Reading the interface between a minibinder and a Campylobacter bactofilin

The surface that this binder covered lay near the C-terminal end of the target sequence, where short strands and their connecting loops offered backbone for hydrogen bonding amid a mix of nonpolar and charged side chains. The target was a bactofilin family protein from Campylobacter, and its partner was a minibinder of 64 residues.

Target sequence: PTSSSSTETTVINSGSRIEGKFNIASMLQVDGELSRIIHSESIVVIGKNGNLKGEIQADKILVNGYYEGQLEANSLEILAGGVVNGEVSTQKIS

Starting binder sequence: NPGFTRMLLQVEIDEDGNQILIAHFDEKDQARVFSPLPDYRVVLLEDDPDRPGWKRAIFRPIEN

The predicted pose of the binder on its target:
Amino acid sequence: PTSSSSTETTVINSGSRIEGKFNIASMLQVDGELSRIIHSESIVVIGKNGNLKGEIQADKILVNGYYEGQLEANSLEILAGGVVNGEVSTQKIS
Amino acid sequence: NPGFTRMLLQVEIDEDGNQILIAHFDEKDQARVFSPLPDYRVVLLEDDPDRPGWKRAIFRPIEN
Repeated sequence: PTSSSSTETTVINSGSRIEGKFNIASMLQVDGELSRIIHSESIVVIGKNGNLKGEIQADKILVNGYYEGQLEANSLEILAGGVVNGEVSTQKIS
Repeated sequence: NPGFTRMLLQVEIDEDGNQILIAHFDEKDQARVFSPLPDYRVVLLEDDPDRPGWKRAIFRPIEN
């Protein structure tokens, strides 16, 4: 049975290395390596050991690990230890 | 998109463990670059040494 709660999350686990074009409707947690093109309708969280490279678009992006490339989001939150390197287009950075 | 601000951004951790944000932008966009950073204070603003007509700014989180 499908739940309508906000607990649904797609997770790229540590040790994974995945490349491609992704369209994610729910929250995306990146704890491994993800690259190329990521489109999300919700929140993308790059965990402390996560590494995301390429083009990313989301409603909100939280960076606790490493991001490089072109980023577009309504909100970008950079957590302690987060690293960002590239083009950023956003309404708010916190 | 309307309301969005575009910049080249480098977010790094300094020697004391504090985050700093280094932004590079066309000088004509300076006011727009500061708009999305209400929780940060500018520490340095200078001409970009590598890009004529651009600015380089360093921001730090506002401390309470």

Every structure here was predicted by computer, and every effect was judged from the modelled interface rather than measured.

At the start, the binder's first strand ran alongside the target, with Thr5, Met7, Leu9 and Val11 making backbone hydrogen bonds to target Thr90, Val88, Gly86 and Val84, respectively. Just before that strand, binder Phe4 rested on the target surface. Gln19, in the binder's second strand, reached a target loop, while binder Pro36, Leu37 and Tyr40 gathered around target Ile93. Each round altered the best design so far, which we will call the template.

1. G3N, in the binder's opening loop, had a neutral predicted effect. Gly3 had only grazed target Thr90 and Gln91, and asparagine likewise just brushed Gln91. Elsewhere, binder Asn1 lost its hydrogen bond to target Glu72 and binder Tyr40 its packing against Ile93, at no evident net cost. The starting design remained the template.

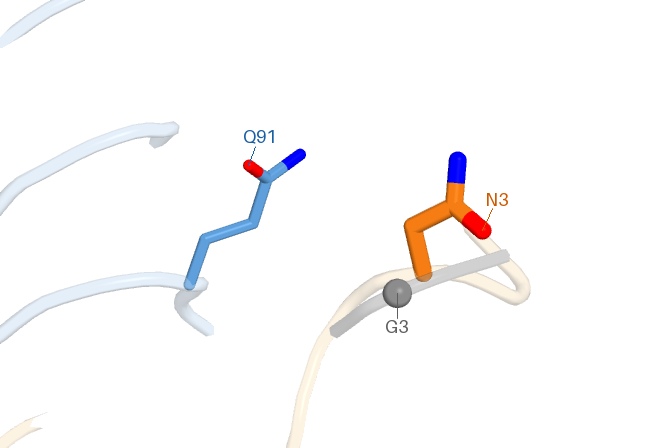
G3N is shown beside target Gln91, with the old side chain in gray, the new one in orange and the target in blue. These views use one predicted model apiece and draw its polar contacts as dashes; the discussion ignores those that don't recur across predictions.

2. Q19E in the second strand came with L37D in the helix, and the predicted effect was negative. Binder Gln19 had hydrogen-bonded to the backbone of target Leu79 and Gly82, while Leu37 had leaned on target Ile93. The variant could not be placed reliably. Losing an amide donor or bringing a charge to a nonpolar contact could each have hurt.

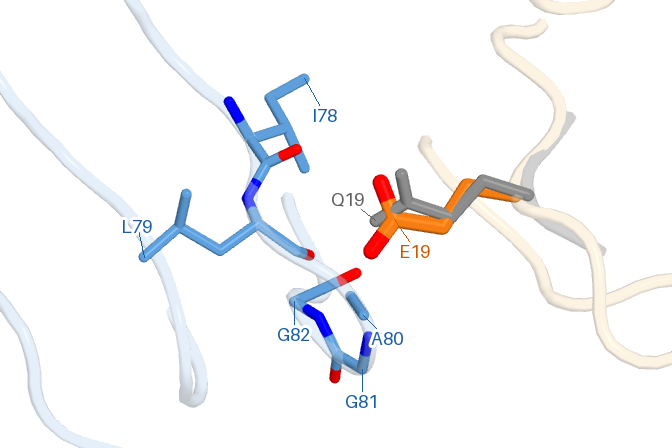
Q19E is shown near target Ile78, Leu79 and Gly82, with the variant laid onto the earlier design's pose.

3. For T5K, in the first strand, the prediction was negative. Binder Thr5 had paired with target Thr90 through its backbone, which lysine could in principle also do. Threonine's branched side chain favors strands, so the change may have loosened this segment, but no dependable pose emerged to support that explanation.

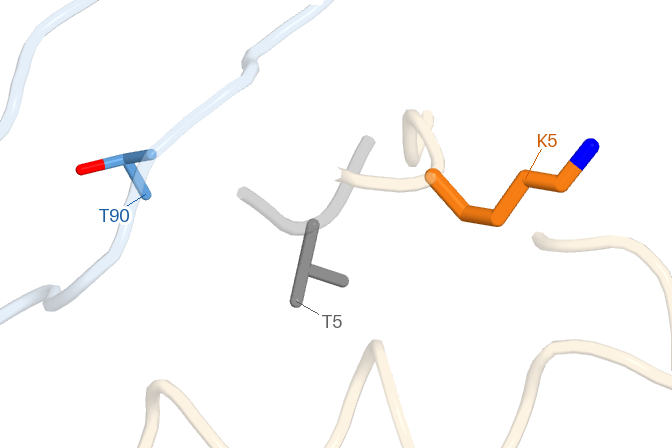
T5K is shown beside target Thr90, with the variant superimposed on the earlier design's pose.

4. Together, F4M and L9S had a strongly negative predicted effect. From its loop, binder Phe4 had covered a patch formed by target Glu72, Ala73, Asn74, Ser89, Thr90 and Gln91, while Leu9, in the strand, had rested against target Val88. The variant's position was uncertain. Removing the flat ring and the leucine probably cost nonpolar packing, though their shares could not be separated.

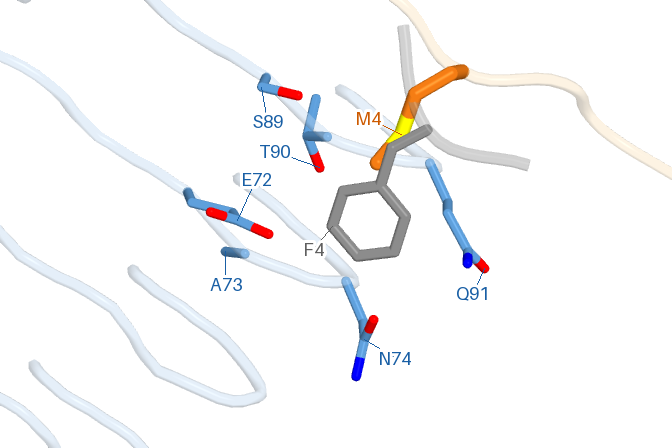
F4M is shown with target Glu72 to Asn74 and Ser89 to Gln91.

5. P36V, in the binder's helix, had a strongly positive predicted effect. Pro36 had packed against target Lys92 and made a backbone hydrogen bond with Ile93. Valine kept that bond and packed against Gln91 instead, and binder Gln19 gained a hydrogen bond to the backbone of target Ile78. Proline constrains the backbone and lacks an amide hydrogen, so valine may have let this segment settle more comfortably. This variant became the template.

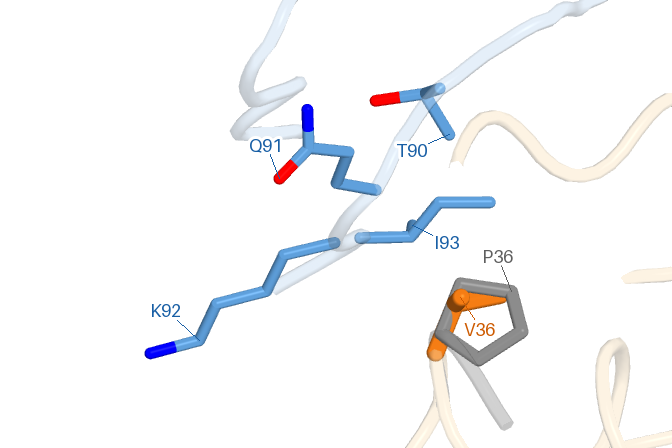
P36V is shown with target Thr90, Gln91, Lys92 and Ile93.

6. With F4D in the opening loop, the predicted effect was large and negative. Of the patch that the binder's ring had covered, aspartate retained only target Ser89 and Thr90. It also put a negative charge near target Glu72, so repulsion probably compounded the loss of packing.

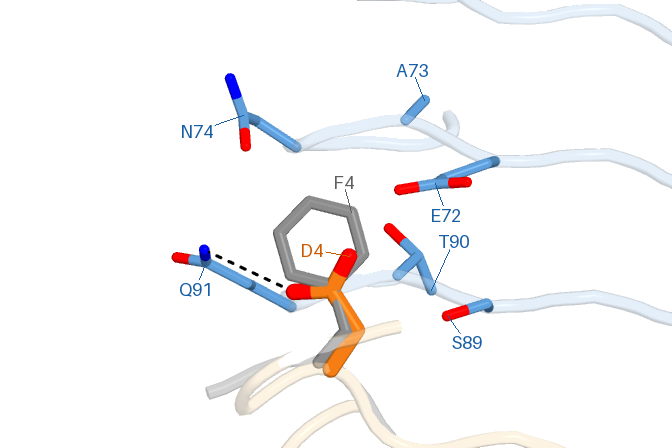
F4D is shown among target residues including Glu72, Ser89 and Thr90.

7. The strand substitution L9Q came out strongly negative in the prediction. Binder Leu9 had touched target Val88 and paired with Gly86, whereas glutamine touched Ile78 and paired with Val84. Binder Phe4 also lost target Ala73 and Asn74, and binder Val11 stopped packing against Val84. The new backbone partner suggested that the strand had slid along the target, disturbing contacts on both sides.

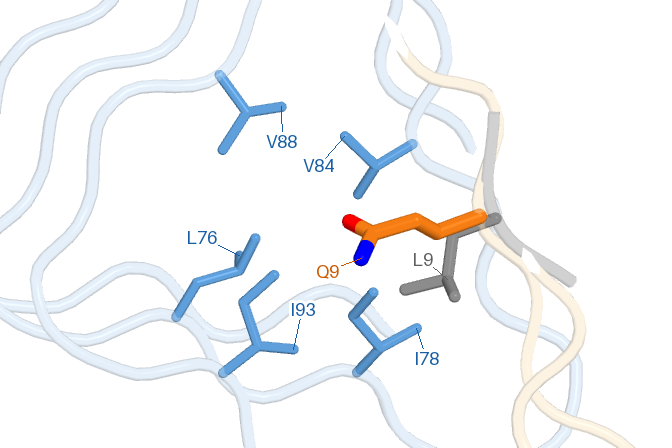
L9Q is shown near target Ile78, Val84 and Val88, with the old binder laid onto the new pose.

8. D29L in the helix and D50E in a loop left the prediction essentially unchanged. Neither binder position made lasting contact with the target before or after, which probably explained the indifference. Neither substitution was kept.

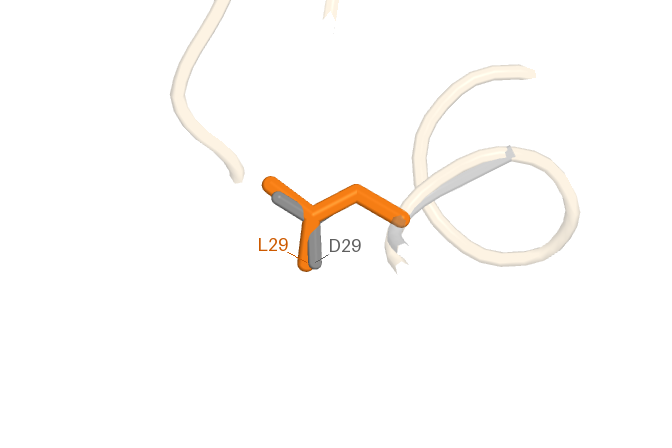
D29L is shown with no target residue close enough to be drawn.

9. This round combined M7K and L9V in the first strand, with a strongly negative predicted effect. Binder Met7 and Leu9 had lain against target Ile93 and Val88, respectively, and the variant had no trustworthy placement. A charge on this nonpolar face, a shorter side chain at position 9, or both could have been responsible.

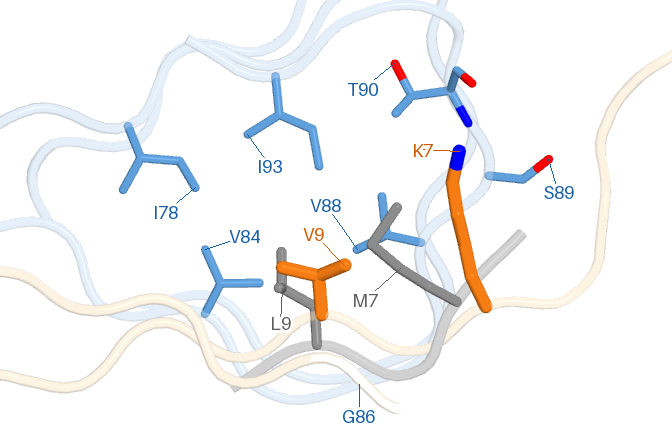
M7K and L9V are shown near target Gly86, Val88 and Ile93, with the variant laid onto the earlier design's pose.

10. The loop substitutions G3N and P38G gave a positive predicted effect. Binder Asn3 now packed against target Gln91, which glycine had only grazed. Binder Pro38 had skimmed target Lys92 and Ile93, and Gly38 skimmed only Lys92. Nearby, however, binder Val36 gained packing against both, and binder Asp39 formed a salt bridge with Lys92. Glycine's flexibility may have let its neighbors adjust. G3N alone had been neutral, but on an earlier template, so the credit belonged to the pair. Both joined P36V in the new template.

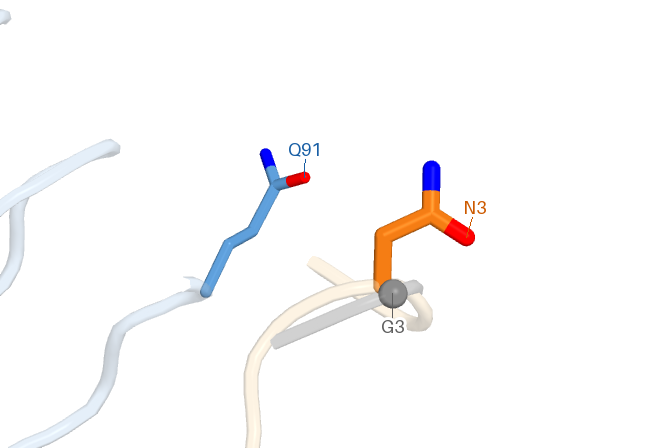
G3N is shown next to target Gln91.

11. Q10E, in the first strand, made no appreciable difference to the prediction. Both side chains merely brushed target Val84. Neighbors along a strand point in opposite directions, so binder position 10 probably faced away from the surface engaged by Leu9 and Val11. The template kept glutamine.

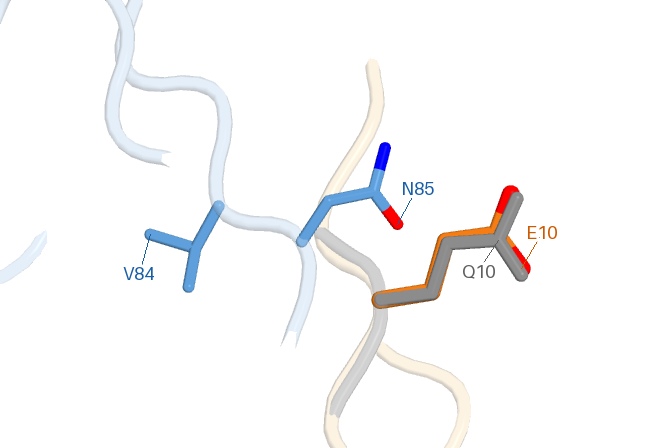
Q10E is shown with target Val84 and Asn85.

12. When F4H in the loop accompanied V36W in the helix, the predicted effect was negative. Binder His4 kept most of phenylalanine's packing and hydrogen-bonded to target Glu72 and Asn74. Binder Trp36 spread from target Thr90 to Ile93, bonding to the backbone of Gln91 instead of Ile93, and binder Gln19 gained contacts with Ala80 and Gly82. However, binder Leu37 and Tyr40 lost their packing against Ile93, and Asp39 lost its salt bridge. Those losses, perhaps from crowding, may have outweighed the gains, but neither substitution was tested alone.

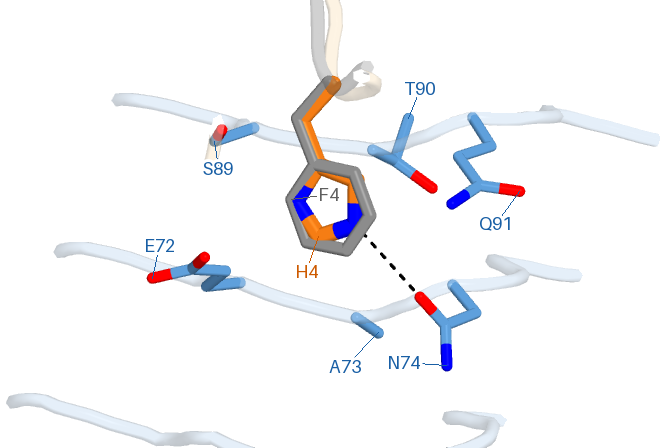
F4H is shown with target Glu72 to Asn74 and Ser89 to Gln91.

13. The predicted effect of L8I, in the first strand, was neutral. Binder Leu8 had packed against target Glu87, whereas isoleucine made only glancing contact with Gly86. That packing therefore seemed to contribute little, and the template stayed as it was.

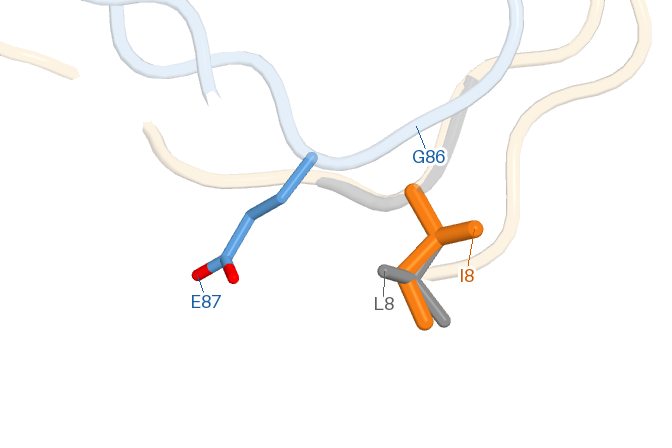
L8I is shown beside target Gly86 and Glu87.

14. V11W and Q19M, in the first and second strands, produced a large negative predicted effect. Binder Val11 had nestled against target Ile78 and Val84 and paired with Val84's backbone. Tryptophan instead touched Val83 and made hydrogen bonds with Gly82 and Asn85. Binder Met19, lacking glutamine's amide, lost the bonds to target Ile78 and Leu79 and found no stable replacement. Excess bulk and lost hydrogen bonding were both plausible causes.

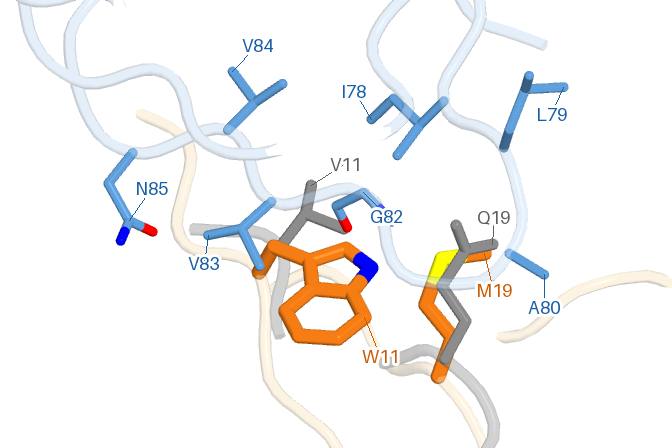
V11W and Q19M are shown with target residues including Ile78, Leu79 and Gly82 to Asn85.

15. Pairing F4P in the loop with R6T in the strand moved the prediction in a negative direction. Binder Pro4 touched only target Thr90 out of the former broad patch. Binder Thr6 still packed against target Glu87 and added a hydrogen bond to Ser89, but could not reproduce arginine's salt bridge with Glu87. Either loss might have mattered.

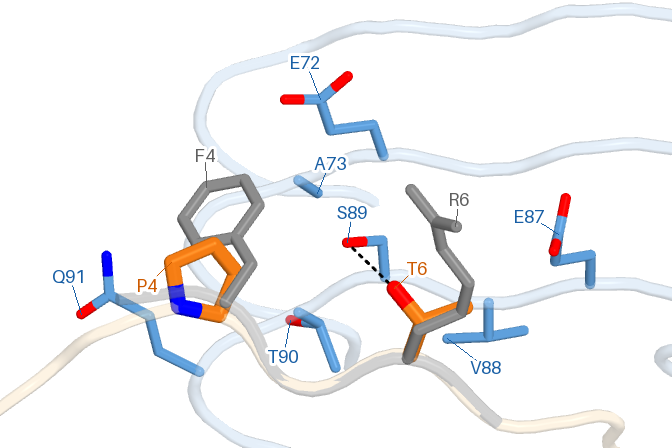
F4P and R6T are shown with target Glu72, Ala73 and Glu87 to Gln91.

16. R6K, in the first strand, was predicted to be neutral. Lysine preserved both the packing and the salt bridge that binder Arg6 had made with target Glu87, suggesting that either long, positively charged side chain could serve. Arginine stayed in the template.

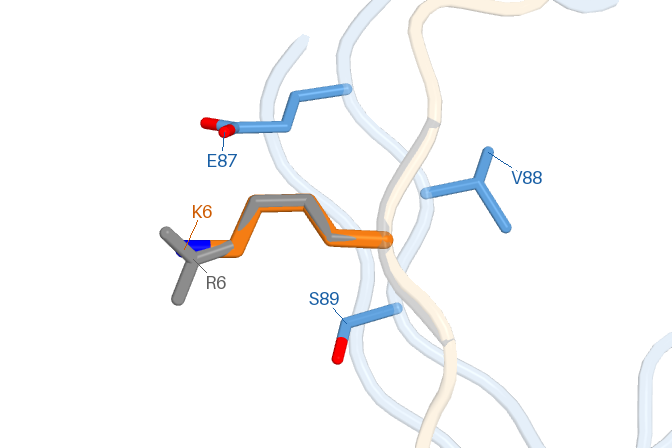
R6K is shown with target Glu87, Val88 and Ser89.

17. In the second strand, L21R had a negative predicted effect. Binder Leu21 had scarcely reached target Ile78, whereas arginine packed against it and hydrogen-bonded to the backbones of Ile78 and Ser94. Meanwhile, binder Tyr40 lost its packing against target Ile93 and Ser94 and its hydrogen bond to Ser94. Arginine appeared to have displaced a more useful neighbor.

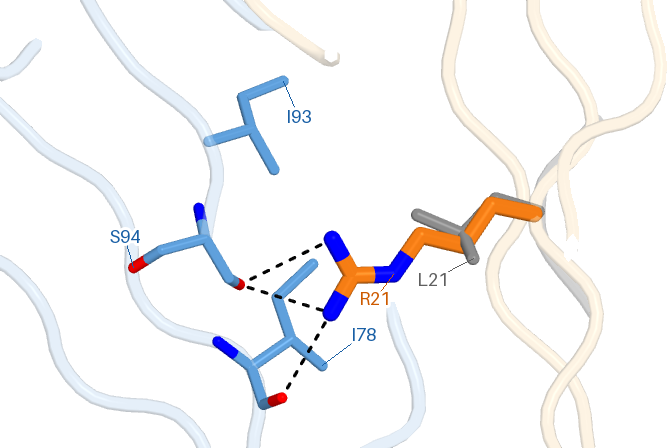
L21R is shown with target Ile78, Ile93 and Ser94.

18. For T5L with L9F, both in the first strand, the predicted effect was strongly negative. The backbone partner of binder position 5 moved from target Thr90 to Val88, and that of position 9 from Gly86 to Val84. Binder Phe9 packed against target Ile78 and Ile93 instead of Val88, while binder Met7 lost Ile93. As in round 7, the strand seemed to have slipped by two residues, though here either substitution could have contributed.

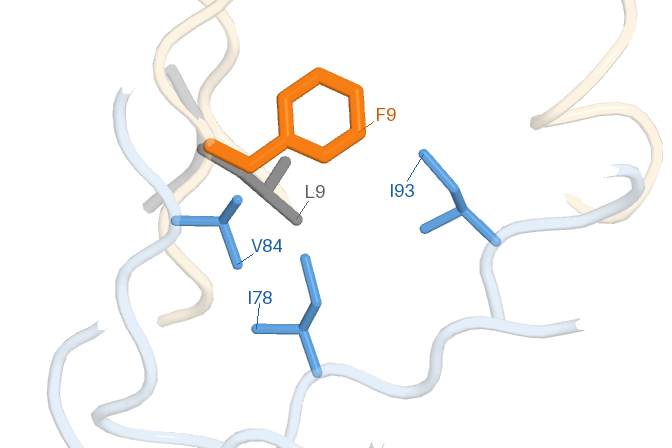
L9F is shown near target Ile78, Val84 and Ile93, with the old binder superimposed on the new pose.

19. A large negative predicted effect followed R6H in the strand and V36D in the helix. Binder His6 lost the salt bridge and only skirted target Glu87, Val88 and Ser89. Binder Asp36 kept the backbone bond with target Ile93 and the contact with Gln91, but no longer packed against Lys92 or Ile93. Both the missing charge pair and the reduced nonpolar contact may have counted.

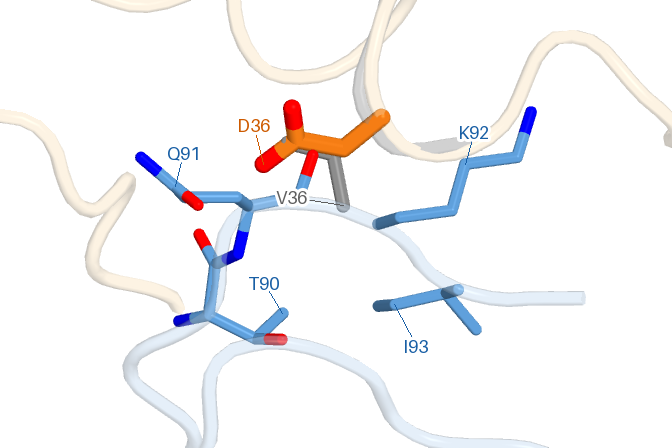
V36D is shown with target Thr90, Gln91, Lys92 and Ile93.

The best design overall was the template from round 10, carrying G3N, P36V and P38G. Relative to the start, their combined predicted effect was strongly positive, and the interface was modelled with confidence.

Final binder sequence: NPNFTRMLLQVEIDEDGNQILIAHFDEKDQARVFSVLGDYRVVLLEDDPDRPGWKRAIFRPIEN

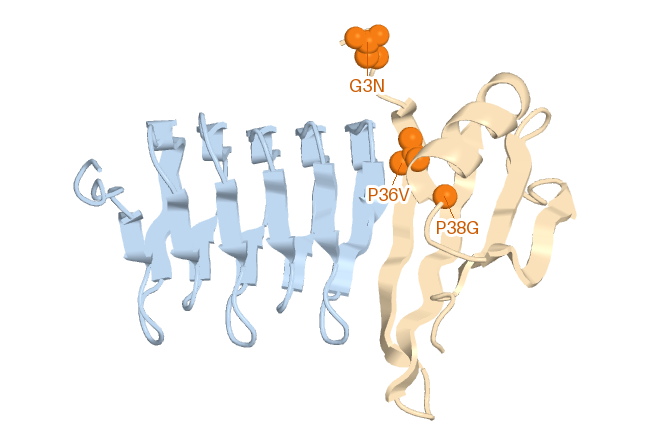
The whole final complex is shown with the target in pale blue, the binder in pale orange and the side chains that differ from the start as orange spheres.

So what did this target want from a binder? The predictions favored a strand held in register, with binder positions 5, 7, 9 and 11 paired to target Thr90, Val88, Gly86 and Val84. The favored design had threonine at 5 and nonpolar methionine, leucine and valine at the others, and every variant that replaced Leu9 fared much worse. Beside that strand, the predictions favored a broad phenyl ring at binder position 4, arginine or lysine at 6 facing target Glu87, and an amide at 19 to meet target backbone, although position 19 was only changed alongside others.

Around target Gln91 to Ser94, the clearest predicted gain came from valine at binder position 36, supported by nonpolar Leu37 and aromatic Tyr40. Asn3 and Gly38 helped as a pair, with binder Asp39 then reaching target Lys92. Binder positions 8, 10, 29 and 50 tolerated the substitutions tried. The predictions argued against an acidic residue near target Glu72, charges at the nonpolar contacts around target Val88 and Ile93, and larger side chains whose new contacts came with a shifted strand or displaced neighbors.